Designing a minibinder for a bat C-type lectin domain

How can a small helical protein cover a surface that is partly greasy and partly polar? This site on C-type lectin domain family 2 member A, from the bat Rhinolophus ferrumequinum, mixes aromatic and aliphatic side chains with charged groups and loop backbone. Burying nonpolar surface is generally favorable, but a polar group that loses its water needs a new partner.

The target sequence is: MECSGEWIGVREKCFYFSDDTRNWTASKRVCSSQGSELAHIDTQEDMEFLKKHTGTKMHWIGLSRKPGESWKWTNGTTFNAWFEITGDGSFAFLNADGVYSSRGFVDIKWICSKPRF

The starting binder, 68 residues long, is: MSLKKFKKEILDDYEKYIKKNGLEKELEEDIKKLKKAKSLEELVTYMDDFAIKSQMIKKFKKKKKKKQ

Predicted starting complex, target first:
Amino acid sequence: MECSGEWIGVREKCFYFSDDTRNWTASKRVCSSQGSELAHIDTQEDMEFLKKHTGTKMHWIGLSRKPGESWKWTNGTTFNAWFEITGDGSFAFLNADGVYSSRGFVDIKWICSKPRF
Amino acid sequence: MSLKKFKKEILDDYEKYIKKNGLEKELEEDIKKLKKAKSLEELVTYMDDFAIKSQMIKKFKKKKKKKQ
Repeated sequence: MECSGEWIGVREKCFYFSDDTRNWTASKRVCSSQGSELAHIDTQEDMEFLKKHTGTKMHWIGLSRKPGESWKWTNGTTFNAWFEITGDGSFAFLNADGVYSSRGFVDIKWICSKPRF
Repeated sequence: MSLKKFKKEILDDYEKYIKKNGLEKELEEDIKKLKKAKSLEELVTYMDDFAIKSQMIKKFKKKKKKKQ
């Protein structure tokens, strides 16, 4: 299925950029209610597209970790660290400069993703 | 975008929030910390602190109003 409505197609995925702001957990629930997940980023091309479209705003993505443990995508797979996540937080967000972390309480925008085809 | 531009947008939003919710006294020091942040990491740390504190204050006011 091609990306419809406000979803934007990039290679094999559709991405949705929120207009609203929520904390990480609430953002995850919104993506789930839309038949999607917080953004799962597999390729450099996806990453460059997302960075360009976030502009100046912070957006939650689908990575979290328990203290002292490896980062995991929301689908449970372990992040293989192909990009850096800056900071000591447990929840990841993206902006034009890269990927950072926080304790997940800030209300910021979010990105959802789902398979395109 | 520079940290300065991003901080300005955040501070404008946060100052409107505290005014709208009547939290100027409770969160005045937290706004000062946001203004002093010198890195994105510091700014995000203080934004997390603000979110936690404001949620706690609103819960307290809600419980107090409910009992009255």

All structures and binding outcomes here come from computed models of the complex and its interface, not from measurements.

At the start, the binder's third helix lies across target Met58, Phe93, Tyr100 and the stretch from Ser102 to Val106. Its N-terminus and first helix meet target Thr56, Lys57 and Met58. Each variant is made from, and compared with, the best design so far, called the parent sequence.

1. Could D49E boost the binder's predicted affinity for the target? No, it likely reduces it. Binder Asp49, on the third helix, forms a salt bridge with target Arg103. Glutamate keeps the charge but hardly meets that arginine, and the backbone hydrogen bond between binder Thr45 and target Arg103 also disappears. The extra methylene seems to put the charge in a less useful place.

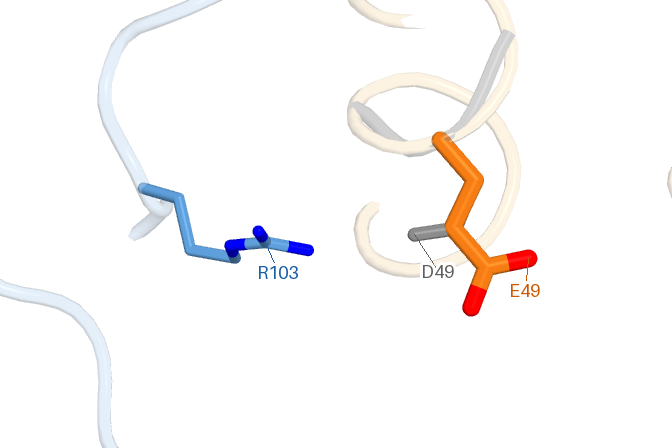
D49E beside target Arg103, with the old side chain in gray, the new one in orange and the target in blue. Throughout, dashed lines are the polar contacts of just the one model drawn; some don't hold up in repeat predictions, and the text doesn't count them.

2. Does V44M+I52L strengthen the modelled binding? No, it is predicted to get weaker. On the third helix, binder Val44 rests against target Phe93 and Ser102. Methionine keeps Phe93, gives up Ser102 and reaches target Met58 and Val106. Binder residue 52 contacts target Phe105 as either isoleucine or leucine. A longer reach need not mean a better fit, though either edit could be responsible.

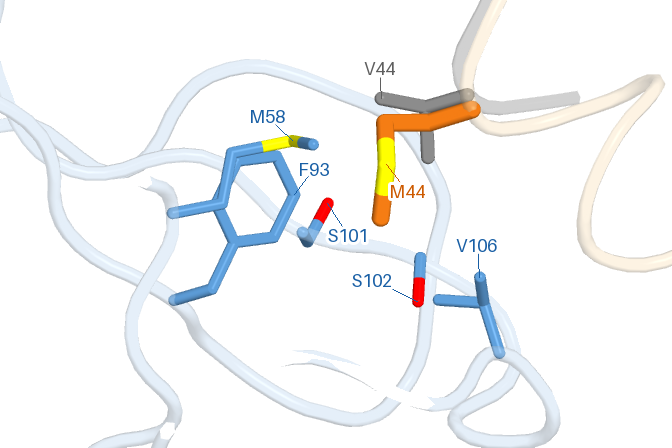
V44M among target Met58, Phe93, Ser102 and Val106.

3. Is the D48W variant worse or better at binding than the parent sequence? It is predicted to be far worse. Binder Asp48, on the third helix, hydrogen-bonds to target Ser102 and to the backbone of target Arg103, Phe105 and Val106, and forms a salt bridge with Arg103. The variant cannot be placed reliably on the target. A bulky, neutral indole presumably cannot replace a small carboxylate nestled against a loop.

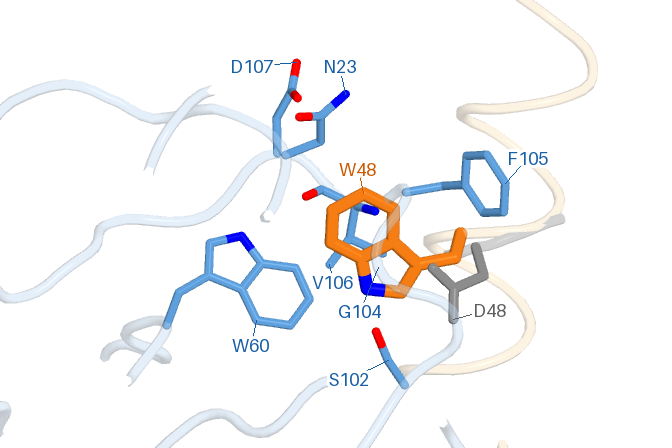
D48W laid onto the earlier design's pose, with target residues including Trp60, Ser102, Phe105 and Val106.

4. Does D48Y make this a better binder in the model? No, a far worse one, with no dependable predicted binding position. Tyrosine can hydrogen-bond, but its hydroxyl is uncharged and sits beyond a large ring. That is probably a poor substitute for the short reach and negative charge that binder Asp48 offers the target loop.

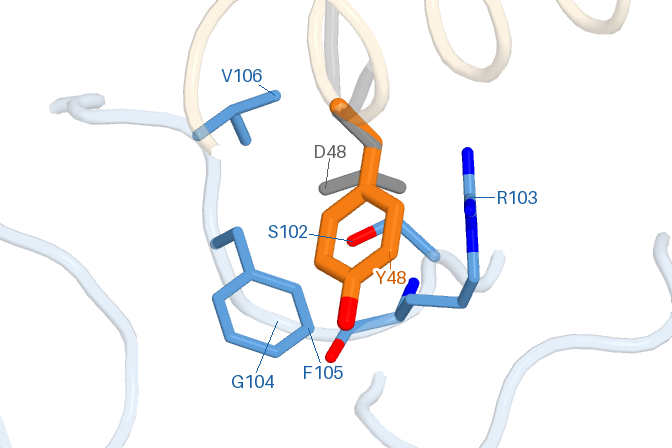
D48Y laid onto the earlier design's pose, beside target Ser102 through Val106.

5. Could E41M raise the computed affinity? Yes, it likely does. Binder Glu41, early in the third helix, only grazes target Thr86 and Gly87, whereas methionine settles against target Tyr100. A flexible, nonpolar side chain suits an aromatic ring and is easier to strip of water than a carboxylate, which may explain the gain. E41M joins the parent sequence.

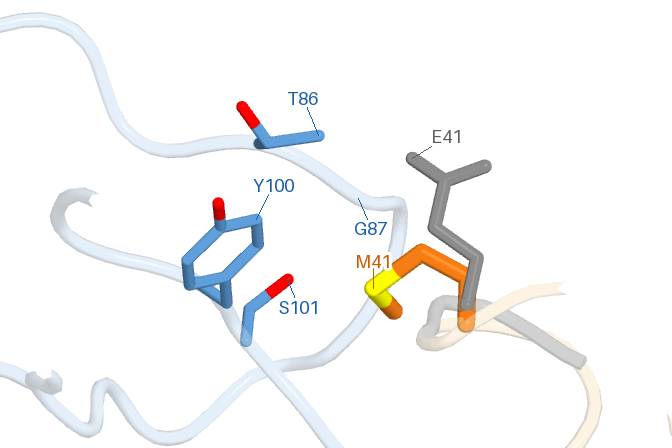
E41M with target Thr86, Gly87, Tyr100 and Ser101.

6. Does E9D+D48I strengthen the predicted binding? No, it becomes far weaker in the model. In the parent sequence, Glu9 on the first helix pairs with target Lys57, while Asp48 holds the loop around target Arg103. One edit shortens an acid, and the other removes both charge and side-chain hydrogen bonding. The new complex is too uncertain to read. Losing binder Asp48 is the likely cause, given the earlier replacements, but the effect of E9D alone is unknown.

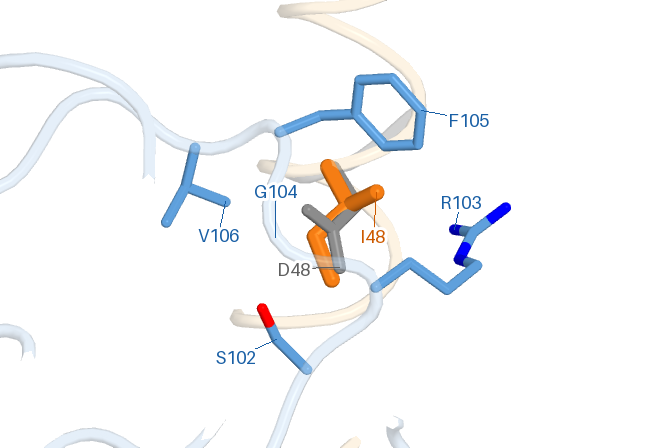
D48I laid onto the earlier design's pose, next to target Ser102 through Val106.

7. Is the L40N+I52L variant better or worse at binding than the parent sequence? It is computed to be far worse. Binder Leu40, on the third helix, leans on target Tyr100, and asparagine trades that for a hydrogen bond to target Asp97. Binder Leu52 retains the contact with target Phe105, but binder Asp48 loses its salt bridge. The new hydrogen bond may not repay the lost packing, although I52L could share the blame.

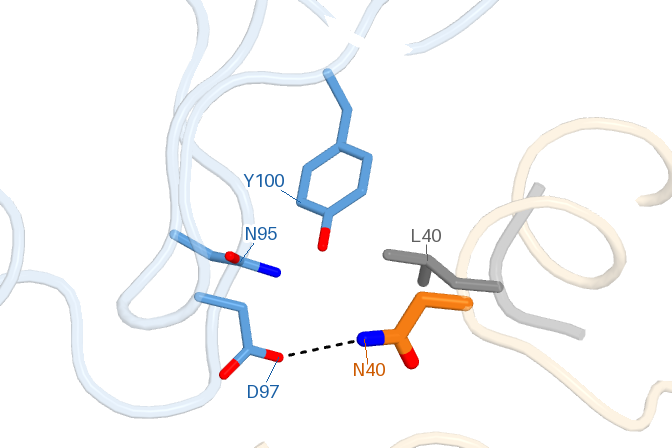
L40N near target Asn95, Asp97 and Tyr100.

8. Does F6L+L40M make this a better binder? Yes, it is predicted to. On the first helix, binder Leu6 touches target Met58 as phenylalanine does. Binder Met40 keeps target Tyr100 and adds Met58, while its neighbor Met41 now also lies against target Thr86 and Gly87. Broader packing at this end of the third helix is a plausible reason, but neither edit is tested alone. Both are carried forward.

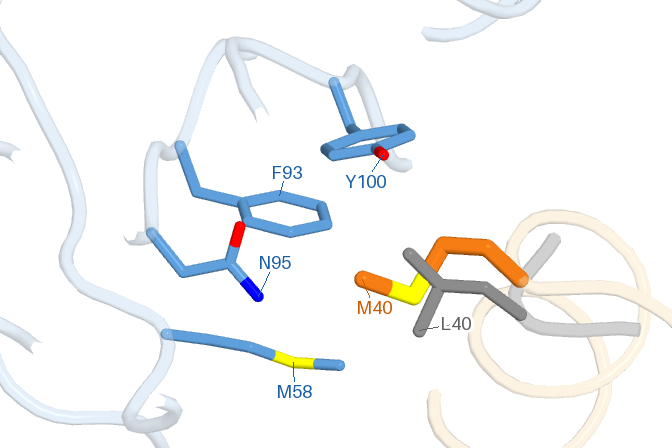
L40M among target Met58, Phe93, Asn95 and Tyr100.

9. Could M1L+V44H boost the expected affinity? No, it likely cuts it sharply. At the binder's N-terminus, leucine keeps target Thr56 and adds Asp97. Binder His44 stays on target Phe93 but exchanges Ser102 for Tyr100. Binder Asp48, Ala51 and Ile52 gain some packing, yet Met40 leaves target Met58, Met41 leaves target Tyr100, and Thr45 loses its backbone hydrogen bond. The larger, polar histidine may unsettle the helix, though the edits cannot be separated.

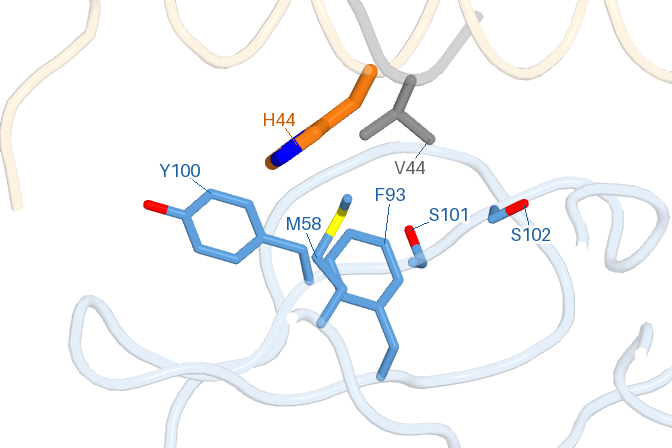
V44H with target Met58, Phe93, Tyr100 and Ser102.

10. Does M47Q+D49E strengthen binding in the model? No, predicted binding gets much weaker. Binder Met47, on the third helix, covers target Met58 and Val106, and binder Asp49 pairs with target Arg103. No trustworthy arrangement emerges for the variant. D49E is already unfavorable alone, and a polar amide facing those nonpolar side chains may add to the cost.

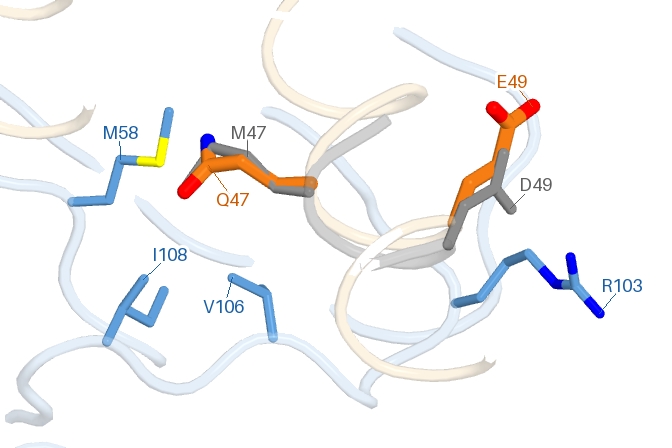
M47Q+D49E with target Met58, Arg103, Val106 and Ile108.

11. Is the V44I+D49K variant worse or better at binding than the parent sequence? The prediction is far worse. Binder Ile44 keeps target Phe93 and Ser102 and adds Tyr100, which binder Met41 loses. Binder Lys49 finds no lasting partner, and target Arg103 also loses its salt bridge with binder Asp48 and its hydrogen bond with binder Thr45. Repulsion between lysine and arginine is a reasonable inference, perhaps compounded by crowding at binder position 44.

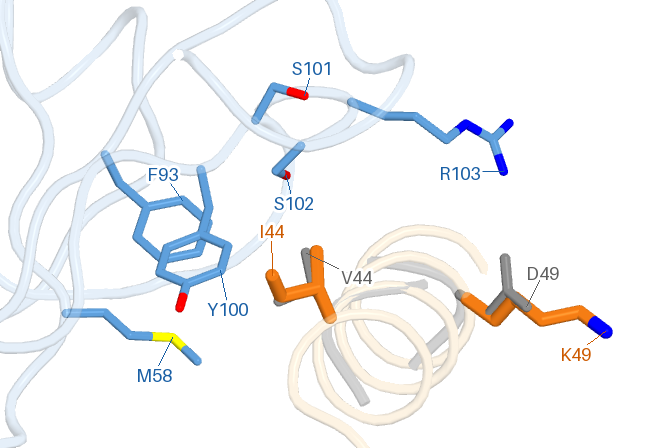
V44I+D49K with target Phe93, Tyr100, Ser102 and Arg103.

12. Does S2F+L6V make this a better binder? Yes, according to the prediction. Binder Ser2, at the start of the first helix, has no stable contact, whereas phenylalanine spreads over target Gly55, Thr56, Asn95, Ala96 and Asp97. Binder residue 6 shifts from target Met58 to Thr56, which binder Lys5 now touches too, while binder Met40 lets go of Met58. A flat ring can pack against backbone and small side chains, so it may supply the gain, though L6V could contribute. Both edits enter the parent sequence.

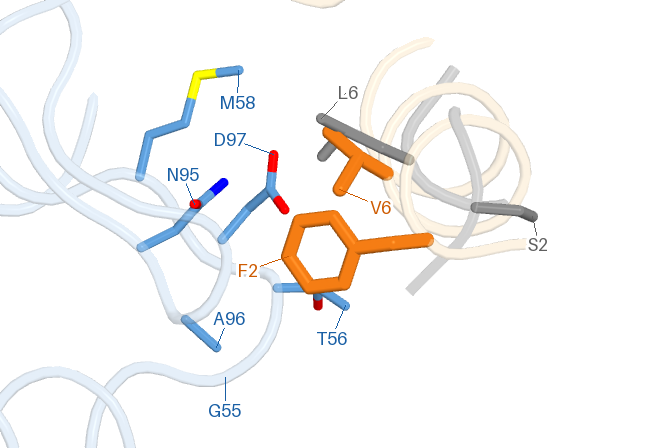
S2F+L6V with target Gly55, Thr56, Met58, Asn95, Ala96 and Asp97.

13. Could D30E+F60E improve the predicted affinity? No, it likely stays level. Binder residue 30 lies on the second helix and residue 60 late in the third, and neither engages the target before or after. That probably explains why even swapping a ring for an acid matters little. Neither edit is kept.

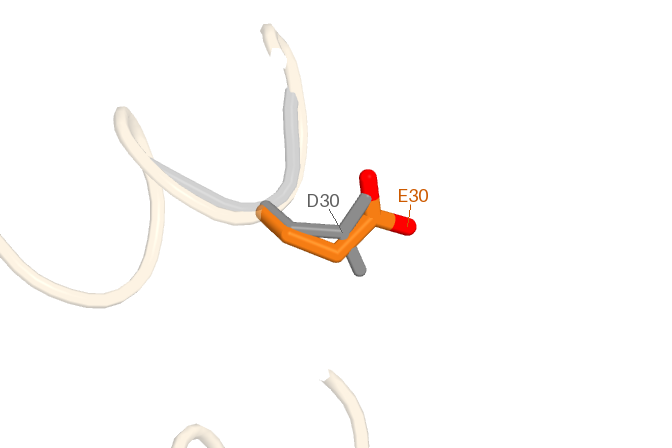
D30E, with no target residue near enough to draw.

14. Does K65A strengthen the computed binding? No, it stays about the same. Near the binder's C-terminus, neither lysine nor alanine holds a contact with the target, so removing this charge appears to leave the interface alone. The parent sequence is unchanged.

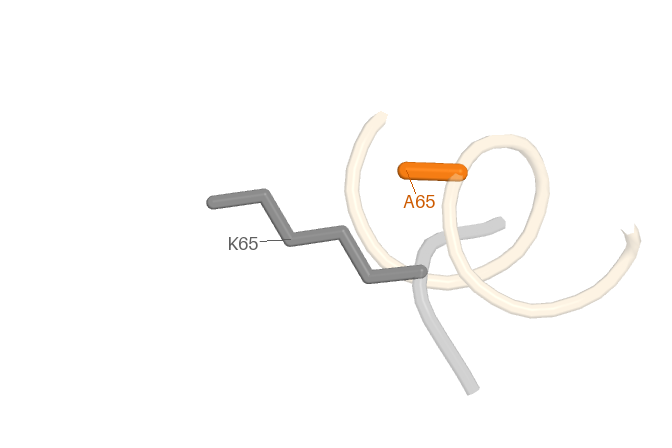
K65A, with no target residue close enough to show.

15. Is the D13E+D49A variant better or worse at binding than the parent sequence? It is modelled as far worse. Binder residue 13, on the first helix, has no regular target partner as either acid. Binder Ala49 loses the salt bridge to target Arg103 and merely brushes target Val106, and the whole binder sits differently. Removing Asp49 is the likelier cause, consistent with the other variants there, although D13E is not tested separately.

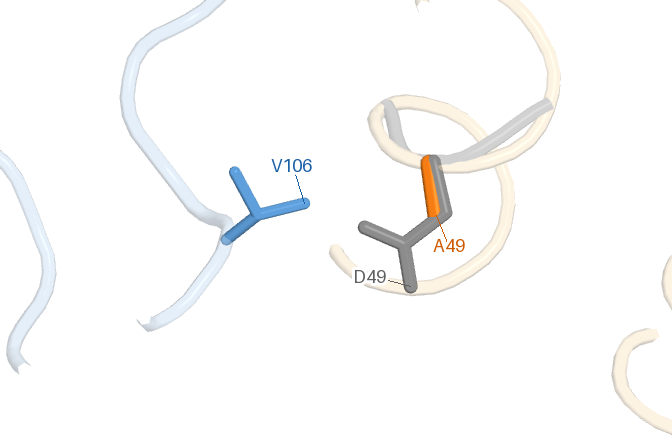
D49A near target Val106, with the old binder laid onto the new pose.

16. Does Y17K+N21Y make this a better binder? No, it is predicted to be much the same. Binder Tyr17 and Asn21, on the first helix, make no sustained contact with the target. The new lysine only skims target Asp107, and the new tyrosine finds no partner. The opposite charges apparently meet too loosely to help, and the edits are dropped.

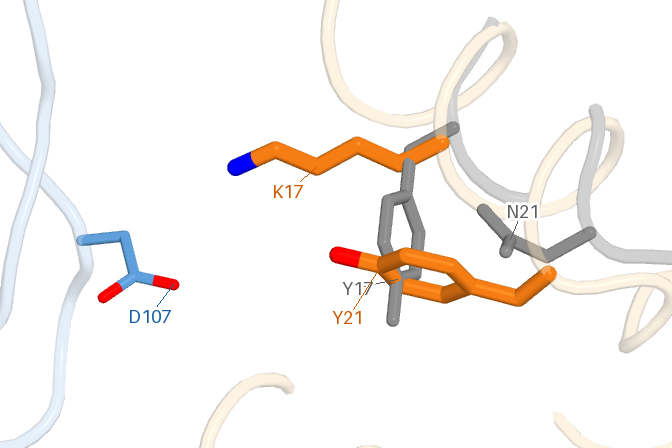
Y17K+N21Y with target Asp107.

17. Could I57L boost the modelled affinity? No, it likely holds steady. Binder residue 57 lies beyond the contacting stretch of the third helix and stays out of the interface in both forms. Moving a methyl branch there seems to matter little, and the parent sequence keeps isoleucine.

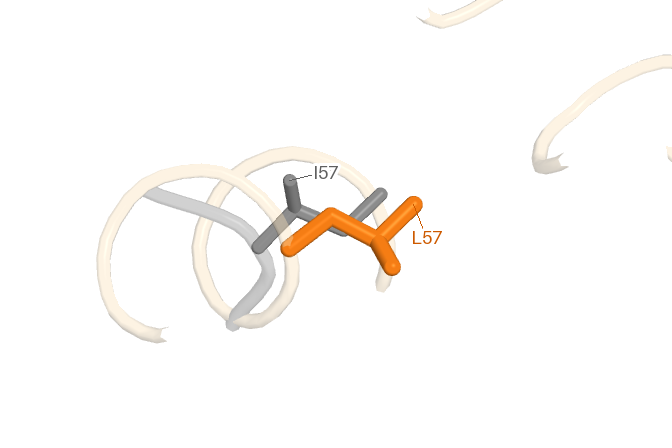
I57L, with no target residue within drawing distance.

18. Does F2L strengthen the predicted binding? No, it is expected to weaken. Binder Phe2 spans target Gly55, Thr56 and Asn95 through Asp97, but leucine makes only glancing contact with Asp97. This single edit suggests that being nonpolar is not enough here and that the ring's breadth matters. Phe2 stays.

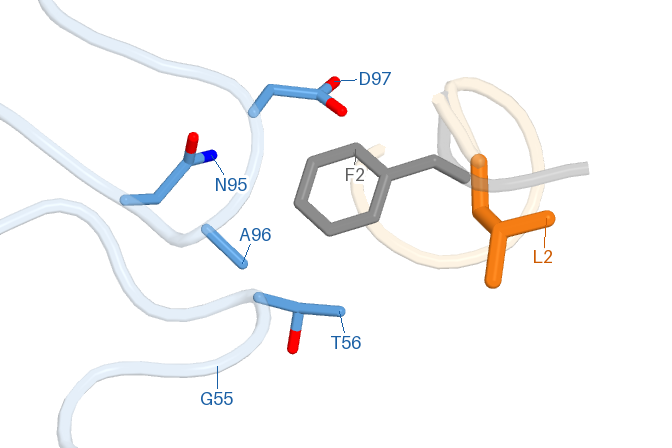
F2L with target Gly55, Thr56, Asn95, Ala96 and Asp97.

The best design overall is variant 12, which differs from the start by S2F+F6V+L40M+E41M. It is predicted to bind far better than the starting binder, and its interface is modelled with confidence.

Its sequence is: MFLKKVKKEILDDYEKYIKKNGLEKELEEDIKKLKKAKSMMELVTYMDDFAIKSQMIKKFKKKKKKKQ

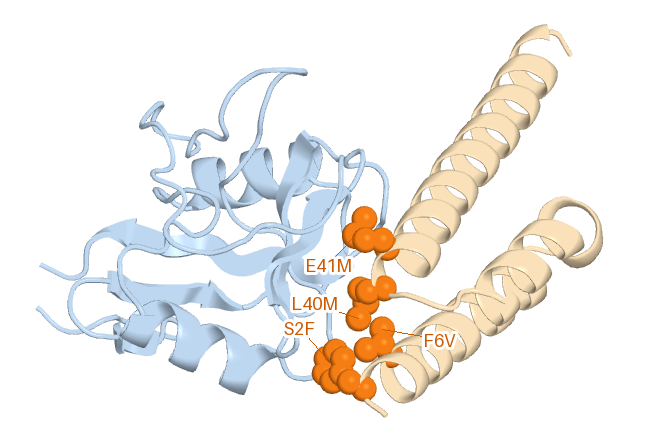
The whole final complex, with the target in pale blue, the binder in pale orange and side chains that differ from the start as orange spheres.

So what does this target want from a binder? The predictions favor a polar center of short acids on the third helix: Asp48 to engage target Ser102, Arg103 and the adjoining loop backbone, and Asp49 to pair with the same arginine. Around it they favor nonpolar packing, with binder Met40 and Met41 on target Tyr100, a compact Val44 against target Phe93, Met47 on target Met58 and Val106, and Ala51 and Ile52 on target Phe105. On the first helix, they favor a broad aromatic ring at position 2, bridging the target loops around Thr56 and Ala96. Nearby, binder Lys5 and Val6 rest on target Thr56, and Glu9 pairs with target Lys57.

The predictions argue against bulky or nonpolar replacements for binder Asp48, and against lengthening Asp49 or removing or reversing its charge. Polar residues at binder positions 40, 44 and 47 also look unfavorable, though that evidence comes only from paired edits. Variants that change only positions outside the interface leave predicted binding about where it is.